# Refining an antibody against a pentapeptide repeat protein

The antibody Fv covered a surface made mostly of loops on its target, a bacterial pentapeptide repeat-containing protein. A hydrophobic patch lay under the heavy chain, and a cluster of arginines and acids faced the light chain. All structures and binding outcomes here were computed, and none was measured.

Target: MTRFSLVLTALLFVAAQSFGFSPSDVDSLLKQVAKQKERIICNRCDLSAAKLTDIDLSYADLRGANLSRANLRNADLRETDLREASLRDANLSYAILRGAIFCNTVLPDGGVSNKDC

Starting design: VH: QVQLVESGGGVVQPGRSLRLSCAASGFTFDNSLNHWVRQAPGKGLEWVAVIDDDGDDKYSVDSVKGRFTISRDNSKNTLFLQMNSLRAEDTAVYYCAKTFTEPFDDELRYVWGQGTTVTVSS VL: QSVLTQPPSVSAAPGQKVTISCSGSSSNIRRSYISWYQQLPGTAPKLLIYDDKRRQSGIPDRFSGSKSGTSTTLGITGLQTGDEADYYCGTDPVSPVLGVFGGGTKLTVL

Folding the sequences together gives this model.
């Protein structure tokens, strides 16, 4: 391999690891949303640092999902099951969480909510 | 208590301009969506415009696009609707409304003003 | 015309119950949460119901909301003469890309 090829490979590898998400889990989630599935399911998914602005996740089953550092600006999370999920450092500006289910749920500030246990 | 008071309505000729104001009191202004809604005489409610508080996003209904501009001055806690090239069909009561969105709040806060009347007539 | 359809009028006697339907035809409206408003003559609209079925604080439980598919329904039981008003459904005002009202329903209490 040439020096250029090694440097490019290393930069792509570092960039991919910097995002902190599973491309297959995010892609699966987005396909469910695009298909307008009645209930979106992503249990224990790695959605960390994912760009999920404006997404409709209402009524979704996100138990145990890693949403750390995700961008959820304007997301609809009404009635979403967030038990055991992490929202640590997530951007929830204008997000709607009425009726979401919290038990052992890590909040953006790192605190834990047990509101619905 | 949050209160919204509209002003700036009146009777104007077609082609003229008006600027409506909506003064808010009783809260700190930063986490809200701001709306103008109108109601023509004997007609239903129509959503006219909306503005985000921190994203610079403005949205208006197609019938007023290019003629009406929504804006806000956070230092004065005031919402505006600049209405240019007024037409007879813009005759209505204009309400301002605010929605306060807190991610972890279980209650929707939605406040309406009493309205200001705009009449466009030759 | 609005993309949310309501009957133009309904009527019932005091003490009875009435329902008012609100239906949308587009997929964006079908997935929207619906709010209900009461407008007494000469007044600004008053929020009754949001998120399809949540009562606003201070609204009596004889007002209820429900949703099935693309159709949302306001129910009013124990009708009182003071309930005579125009009733509007609308998309929740929490999204800057959607903001439509139904055409309104005049409730007459006879």
């Amino acid at each position: 391999m040439t020096r250029f090829s090694l440097v490019l490979t290393a930069l792509l590898f570092v960039a991919a690891q910097s995002f902190g998400f599973s491309p297959s889990d995010v892609d699966s989630l987005l396909k469910q949303v695009a298909k307008q599935k009645e209930r979106i399911i992503c249990n224990r998914c790695d959605l960390s640092a994912a760009k999920l602005t404006d997404i409709d996740l209402s009524y979704a089953d996100l138990r145990g999902a890693n949403l750390s550092r995700a961008n959820l600006r304007n997301a609809d999370l009404r009635e979403t099951d967030l038990r055991e999920a992490s929202l640590r450092d997530a951007n929830l500006s204008y997000a709607i969480l009425r009726g979401a289910i919290f038990c052992n749920t890590v909040l953006p500030d790192g605190g834990v909510s047990n509101k619905d246990c | 208590q949050v209160q919204l008071v509209e002003s700036g309505g009146g009777v104007v000729q077609p082609g003229r301009s008006l600027r409506l104001s909506c003064a808010a009191s009783g809260f700190t202004f930063d986490n809200s969506l701001n709306h103008w809604v109108r109601q023509a005489p004997g007609k239903g409610l129509e959503w006219v415009a909306v503005i985000d508080d921190d994203g610079d996003d403005k949205y208006s209904v197609d019938s007023v696009k290019g003629r009406f501009t929504i804006s806000r001055d956070n230092s004065k806690n005031t919402l505006f609707l600049q209405m240019n090239s007024l037409r007879a069909e813009d005759t209505a009561v204009y309400y301002c409304a605010k929605t306060f969105t807190e991610p972890f709040d279980d209650e929707l806060r939605y406040v309406w003003g009493q309205g200001t009347t705009v009449t466009v007539s030759s | 015309q609005s993309v949310l359809t309501q009957p133009p009028s309904v009527s019932a006697a005091p003490g009875q119950k009435v329902t008012i339907s609100c239906s949308g035809s587009s997929s964006n409206i079908r997935r929207s949460y619906i709010s209900w408003y009461q407008q007494l003559p000469g007044t600004a609209p008053k929020l009754l119901i949001y998120d399809d079925k949540r009562r606003q604080s201070g609204i009596p439980d004889r007002f209820s909301g429900s949703k099935s598919g693309t159709s949302t329904t306001l129910g009013i039981t124990g009708l009182q003469t003071g309930d005579e008003a125009d009733y509007y459904c609308g998309t929740d005002p929490v999204s800057p890309v959607l903001g439509v009202f139904g055409g309104g329903t005049k409730l007459t209490v006879l």

H: and L: mark the binder's heavy and light chains, and unprefixed residues belong to the target. Numbering is sequential along each chain.

Initially, H:P103 and H:F104 in CDR-H3 covered the patch around L92 and L97, while CDR-H2 aspartates met R73 and Y94. L:Y33 rested against S58, Y59 and R78, surrounded by light-chain salt bridges to D56, R78, E79 and R98.

## Trial 1

L:R54->E scored below the starting design and was dropped. The CDR-L2 arginine had paired with E79 while sitting near the like-charged R98. The variant could not be placed reliably, but facing E79 with another acid may have outweighed any attraction to R98.

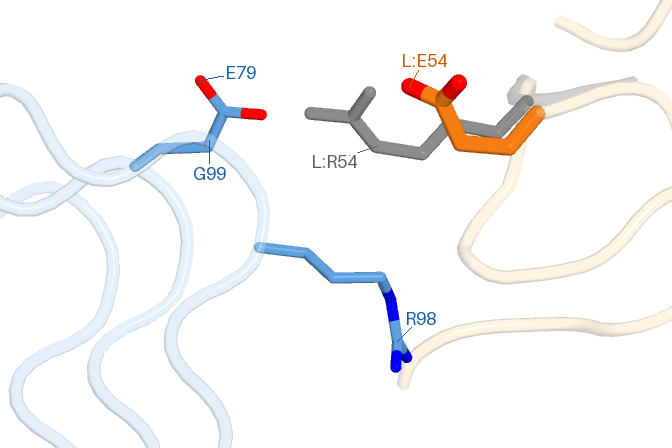
L:R54->E laid onto the earlier pose, with the old side chain gray, the new one orange, and target E79, R98 and G99 blue. Each close-up shows one of several predicted models, with close polar atoms joined by dashes; the discussion ignores those that don't recur across predictions.

## Trial 2

With L:Y33->F, the modelled interface improved, and the mutation was kept. This CDR-L1 ring still lay against S58, Y59 and R78, suggesting that its hydroxyl was dispensable. L:N28 gained a hydrogen bond to Q36, while H:D52 and H:D54 lost their salt bridges to R73. These mixed changes did not clearly explain the gain.

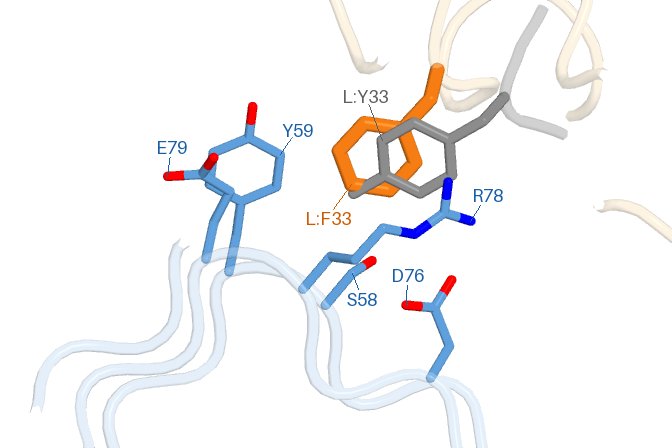
L:Y33->F beside target S58, Y59 and R78.

## Trial 3

L:R31->D + L:R54->T gave a far poorer predicted binder, which was discarded. In CDR-L1, L:R31 had paired with D56 and hydrogen-bonded to the K37 backbone, whereas L:R54 had only grazed the target. No dependable pose emerged. Repulsion between L:D31 and D56 was a plausible cause, though neither mutation was tested alone.

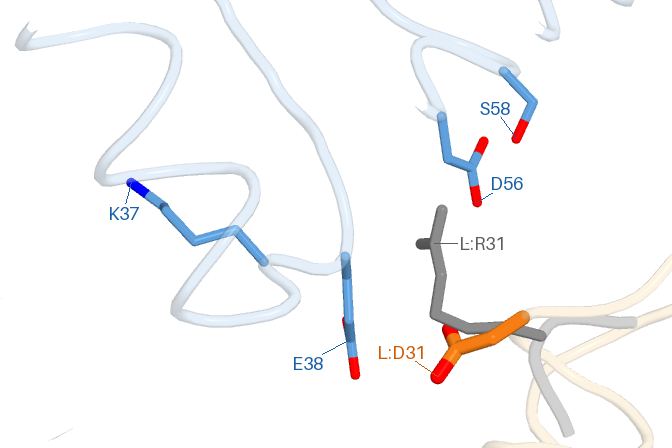
L:R31->D laid onto the earlier pose, near target K37, E38 and D56.

## Trial 4

The predicted effect of L:F33->I was strongly negative, so phenylalanine stayed. The variant's placement was uncertain. Isoleucine is also hydrophobic, but its branched chain probably could not replace a flat ring against S58, Y59 and R78.

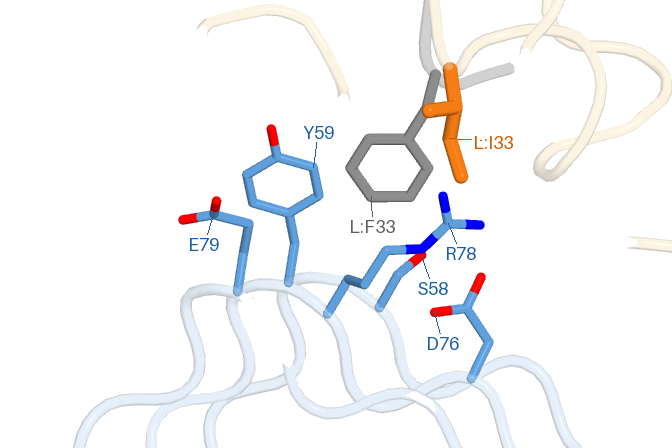
L:F33->I laid onto the earlier pose, near target S58, Y59 and R78.

## Trial 5

H:D30->N + L:R31->S + L:F33->W + L:Y50->T was inferior by the score and was set aside. Tryptophan kept the ring's contacts and reached E79, and L:R30 gained contacts nearby. However, serine gave up the D56 salt bridge and threonine lost the packing against R98, losses that may have dominated. Neither H:D30 nor its replacement in CDR-H1 engaged the target consistently.

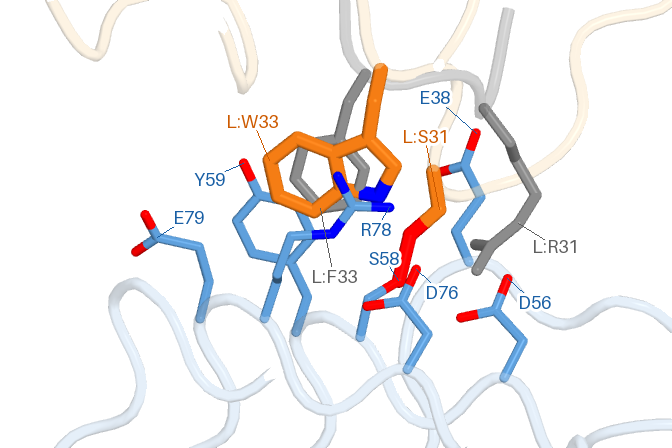
L:F33->W + L:R31->S beside target D56, Y59, R78 and E79.

## Trial 6

H:T101->D + L:F33->Y scored far below the best design so far and was rejected. H:T101 in CDR-H3 had hydrogen-bonded to R98. An aspartate might seem a natural partner for that arginine, yet the variant had no reliable pose. Since the starting design had accommodated L:Y33, the new charge was suspect, though its effect was not isolated.

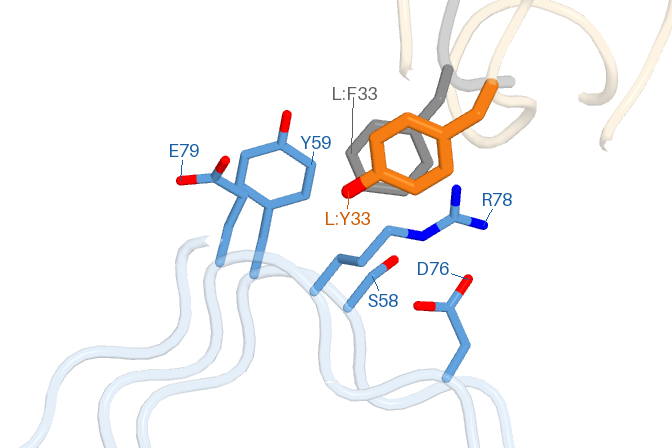
L:F33->Y beside target S58, Y59 and R78.

## Trial 7

Under H:F104->M + L:R31->K, the modelled interface deteriorated sharply, and neither mutation was kept. H:F104 had nestled against L92 and F102, and L:R31 had held K37 and D56. The new contacts could not be established. Both swaps look conservative, but methionine lacks a flat ring and lysine lacks arginine's spread of hydrogen-bond donors, and either could have mattered.

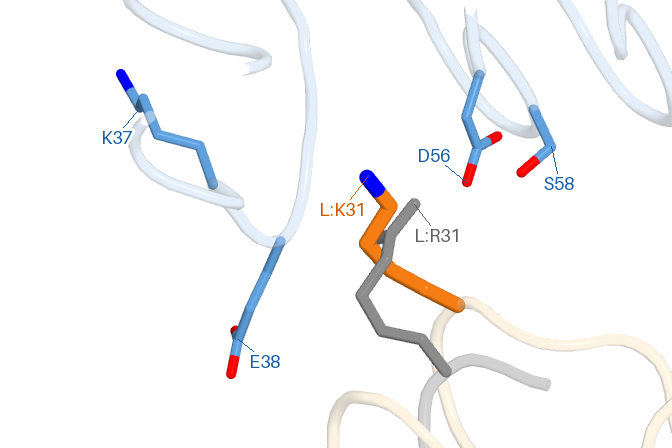
L:R31->K beside target K37, E38 and D56.

## Trial 8

H:D52->Q + H:T101->I produced a better predicted binder, which became the best design so far. In CDR-H2, H:D52 had lacked a lasting contact, whereas glutamine leaned against Y94. Isoleucine traded threonine's hydrogen bond to R98 for contact with the same ring. H:D54 also met Y94 and regained its R73 salt bridge. Fuller coverage of Y94 probably helped, with the credit belonging to the pair.

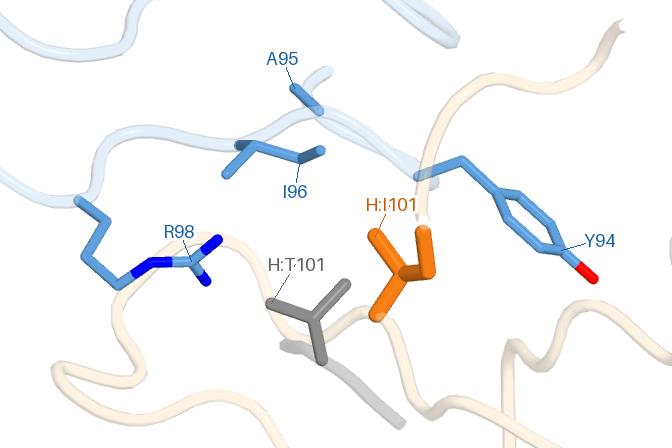
H:T101->I beside target Y94, A95, I96 and R98.

## Trial 9

H:Q52->D + H:I101->N + H:E102->N + L:F33->Y had a large negative predicted effect and was abandoned. It replaced the side chains newly packed against Y94 and restored the light-chain hydroxyl, while H:E102 had merely brushed A95. Without a trustworthy pose, loss of Y94 packing remained only a possible explanation.

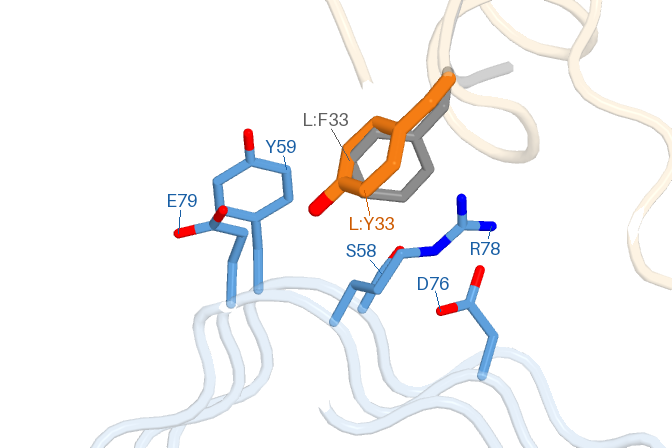
L:F33->Y laid onto the earlier pose, near target S58, Y59 and R78.

## Trial 10

H:E102->R + H:D105->N + H:L108->V + L:F33->Y was far inferior by the score and was not retained. The mutated CDR-H3 residues had made only glancing contacts, yet the pose shifted. Although valine packed against R98, H:P103 lost L92 and its backbone hydrogen bond to L97, H:D106 lost its K115 salt bridge, and L:Y33 kept only R78. Making the loop less acidic may have helped unseat it.

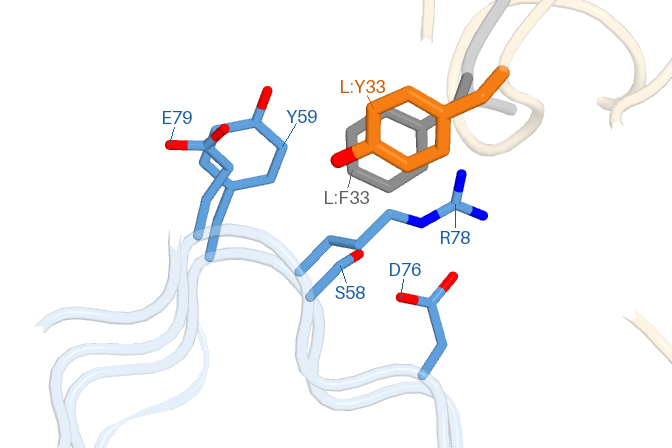
L:F33->Y with target Y59, R78 and E79.

## Trial 11

L:D92->E scored about level with the best design so far and was not adopted. The longer CDR-L3 acid kept the R78 salt bridge, reached R98 and no longer sat close to the like-charged D76. H:Q52 and H:D57 also engaged R73. Losing the H:P103 backbone bond to L97 and the L:R54 packing against R98 may have offset these gains.

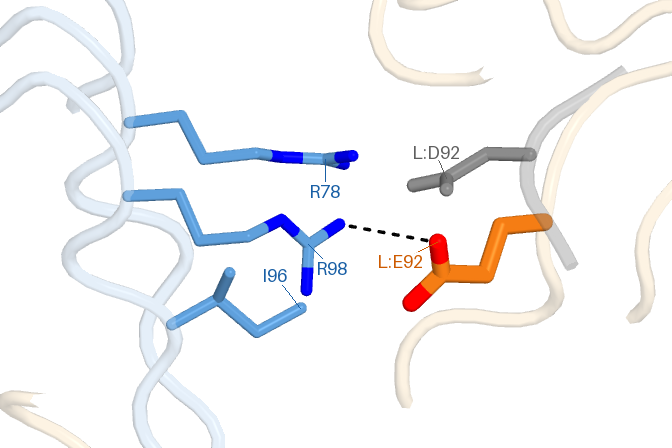
L:D92->E beside target R78, I96 and R98.

## Trial 12

H:N31->Q + H:Y110->I + L:S32->K + L:D92->E was superior by the score, and all four mutations were carried forward. In CDR-H1, glutamine kept asparagine's Y94 contact, extended to S93 and hydrogen-bonded to the Y94 backbone. H:L33 joined the packing on Y94, and L:E92 again bridged R78 and R98.

The other two positions had no persistent target contact before or after. Because L:D92->E alone had been neutral, the added reach of H:Q31 was a plausible but unproven source of the gain.

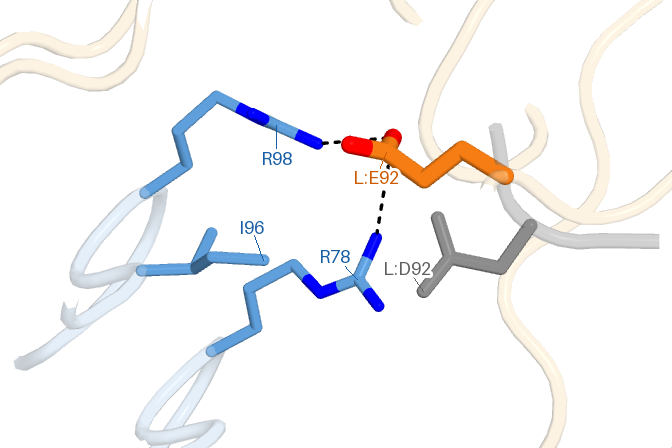
L:D92->E with target R78, I96 and R98.

## Trial 13

L:Y50->L made a much poorer predicted binder, so tyrosine remained. This framework residue had rested against R98, and leucine failed to maintain the contact. An aromatic face can stack on arginine's flat, charged end, which probably explained why an aliphatic side chain was no substitute.

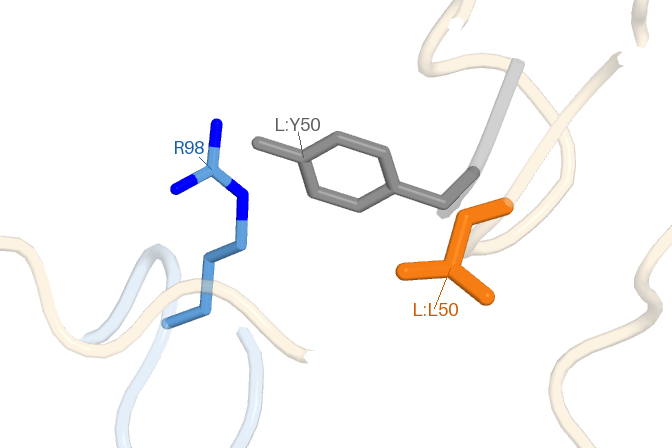
L:Y50->L beside target R98.

## Trial 14

With H:D106->W + L:D51->Q, the modelled interface deteriorated greatly, and both mutations were dropped. H:D106 in CDR-H3 had paired with K115 and hydrogen-bonded to the G99 backbone, while L:D51 in CDR-L2 had bridged R78 and R98. The variant's pose was unresolved. Removing acids from these basic residues was likely costly, and tryptophan's bulk may have contributed.

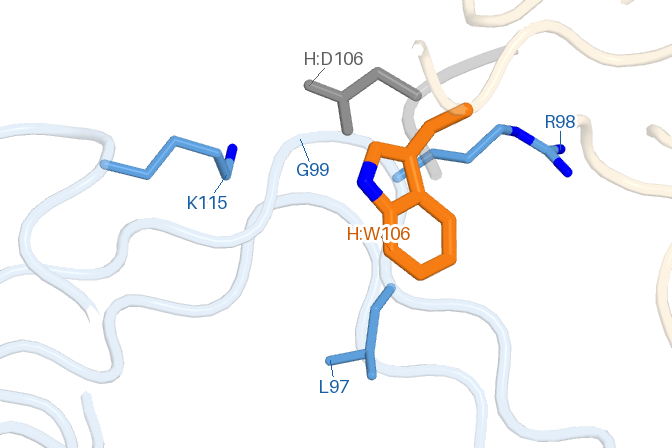
H:D106->W laid onto the earlier pose, near target R98, G99 and K115.

## Trial 15

The predicted effect of H:D57->N + H:R109->K + L:V94->T + L:S95->G was roughly neutral, leaving the best design so far unchanged. Asparagine in CDR-H2 gave up the R73 salt bridge, glycine in CDR-L3 lost a hydrogen bond to target D54, and lysine, like the arginine before it, had no stable contact. In possible compensation, threonine packed against I96, H:D56 paired with R73, and H:P103 recovered its backbone bond to L97.

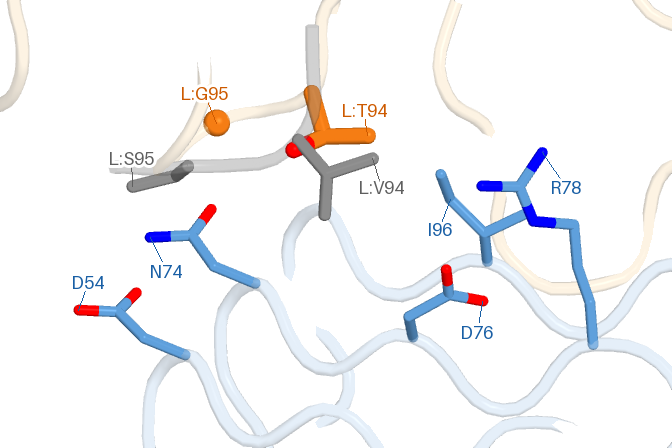
L:V94->T + L:S95->G beside target D54, N74 and I96.

## The final design

The best design overall came from trial 12 and scored far above the start. It carried H:N31->Q + H:D52->Q + H:T101->I + H:Y110->I + L:S32->K + L:Y33->F + L:D92->E, and its interface was predicted with confidence.

Final design: VH: QVQLVESGGGVVQPGRSLRLSCAASGFTFDQSLNHWVRQAPGKGLEWVAVIQDDGDDKYSVDSVKGRFTISRDNSKNTLFLQMNSLRAEDTAVYYCAKTFIEPFDDELRIVWGQGTTVTVSS VL: QSVLTQPPSVSAAPGQKVTISCSGSSSNIRRKFISWYQQLPGTAPKLLIYDDKRRQSGIPDRFSGSKSGTSTTLGITGLQTGDEADYYCGTEPVSPVLGVFGGGTKLTVL

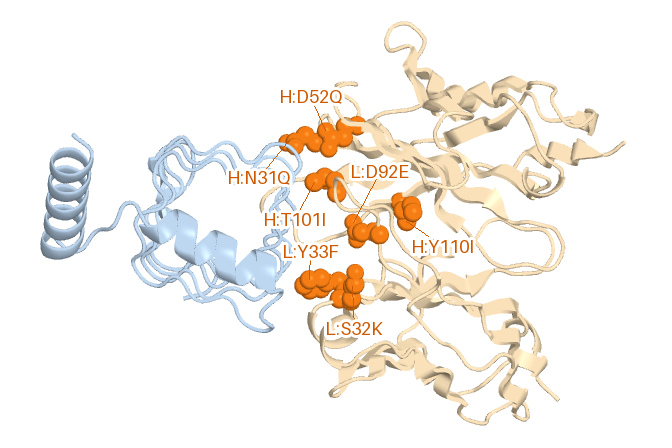
The whole final complex, with the target pale blue, the binder pale orange, and side chains that differ from the start as orange spheres.

## What this target wants from a binder

On the heavy chain, the predictions favor surrounding Y94 with uncharged side chains long enough to pack against it, here H:Q31, H:L33, H:Q52 and H:I101. They also favor keeping H:P103 and the aromatic H:F104 on the hydrophobic patch, with acids facing R73 and K115.

On the light chain, they favor aromatic rings against the target's arginines, with L:F33 at R78 and L:Y50 at R98. Complementary charges complete the site: L:D51 and an acid at light position 92 face these arginines, L:R31 faces D56, and L:R54 faces E79.

The clearest changes to avoid, each tested alone, are aliphatic replacements for those light-chain rings and charge reversal at L:R54. Combinations that replaced L:R31, put aspartate or asparagine at heavy position 101, or removed CDR-H3 acids also gave poorer predicted binders, although the blame could not be assigned to individual mutations.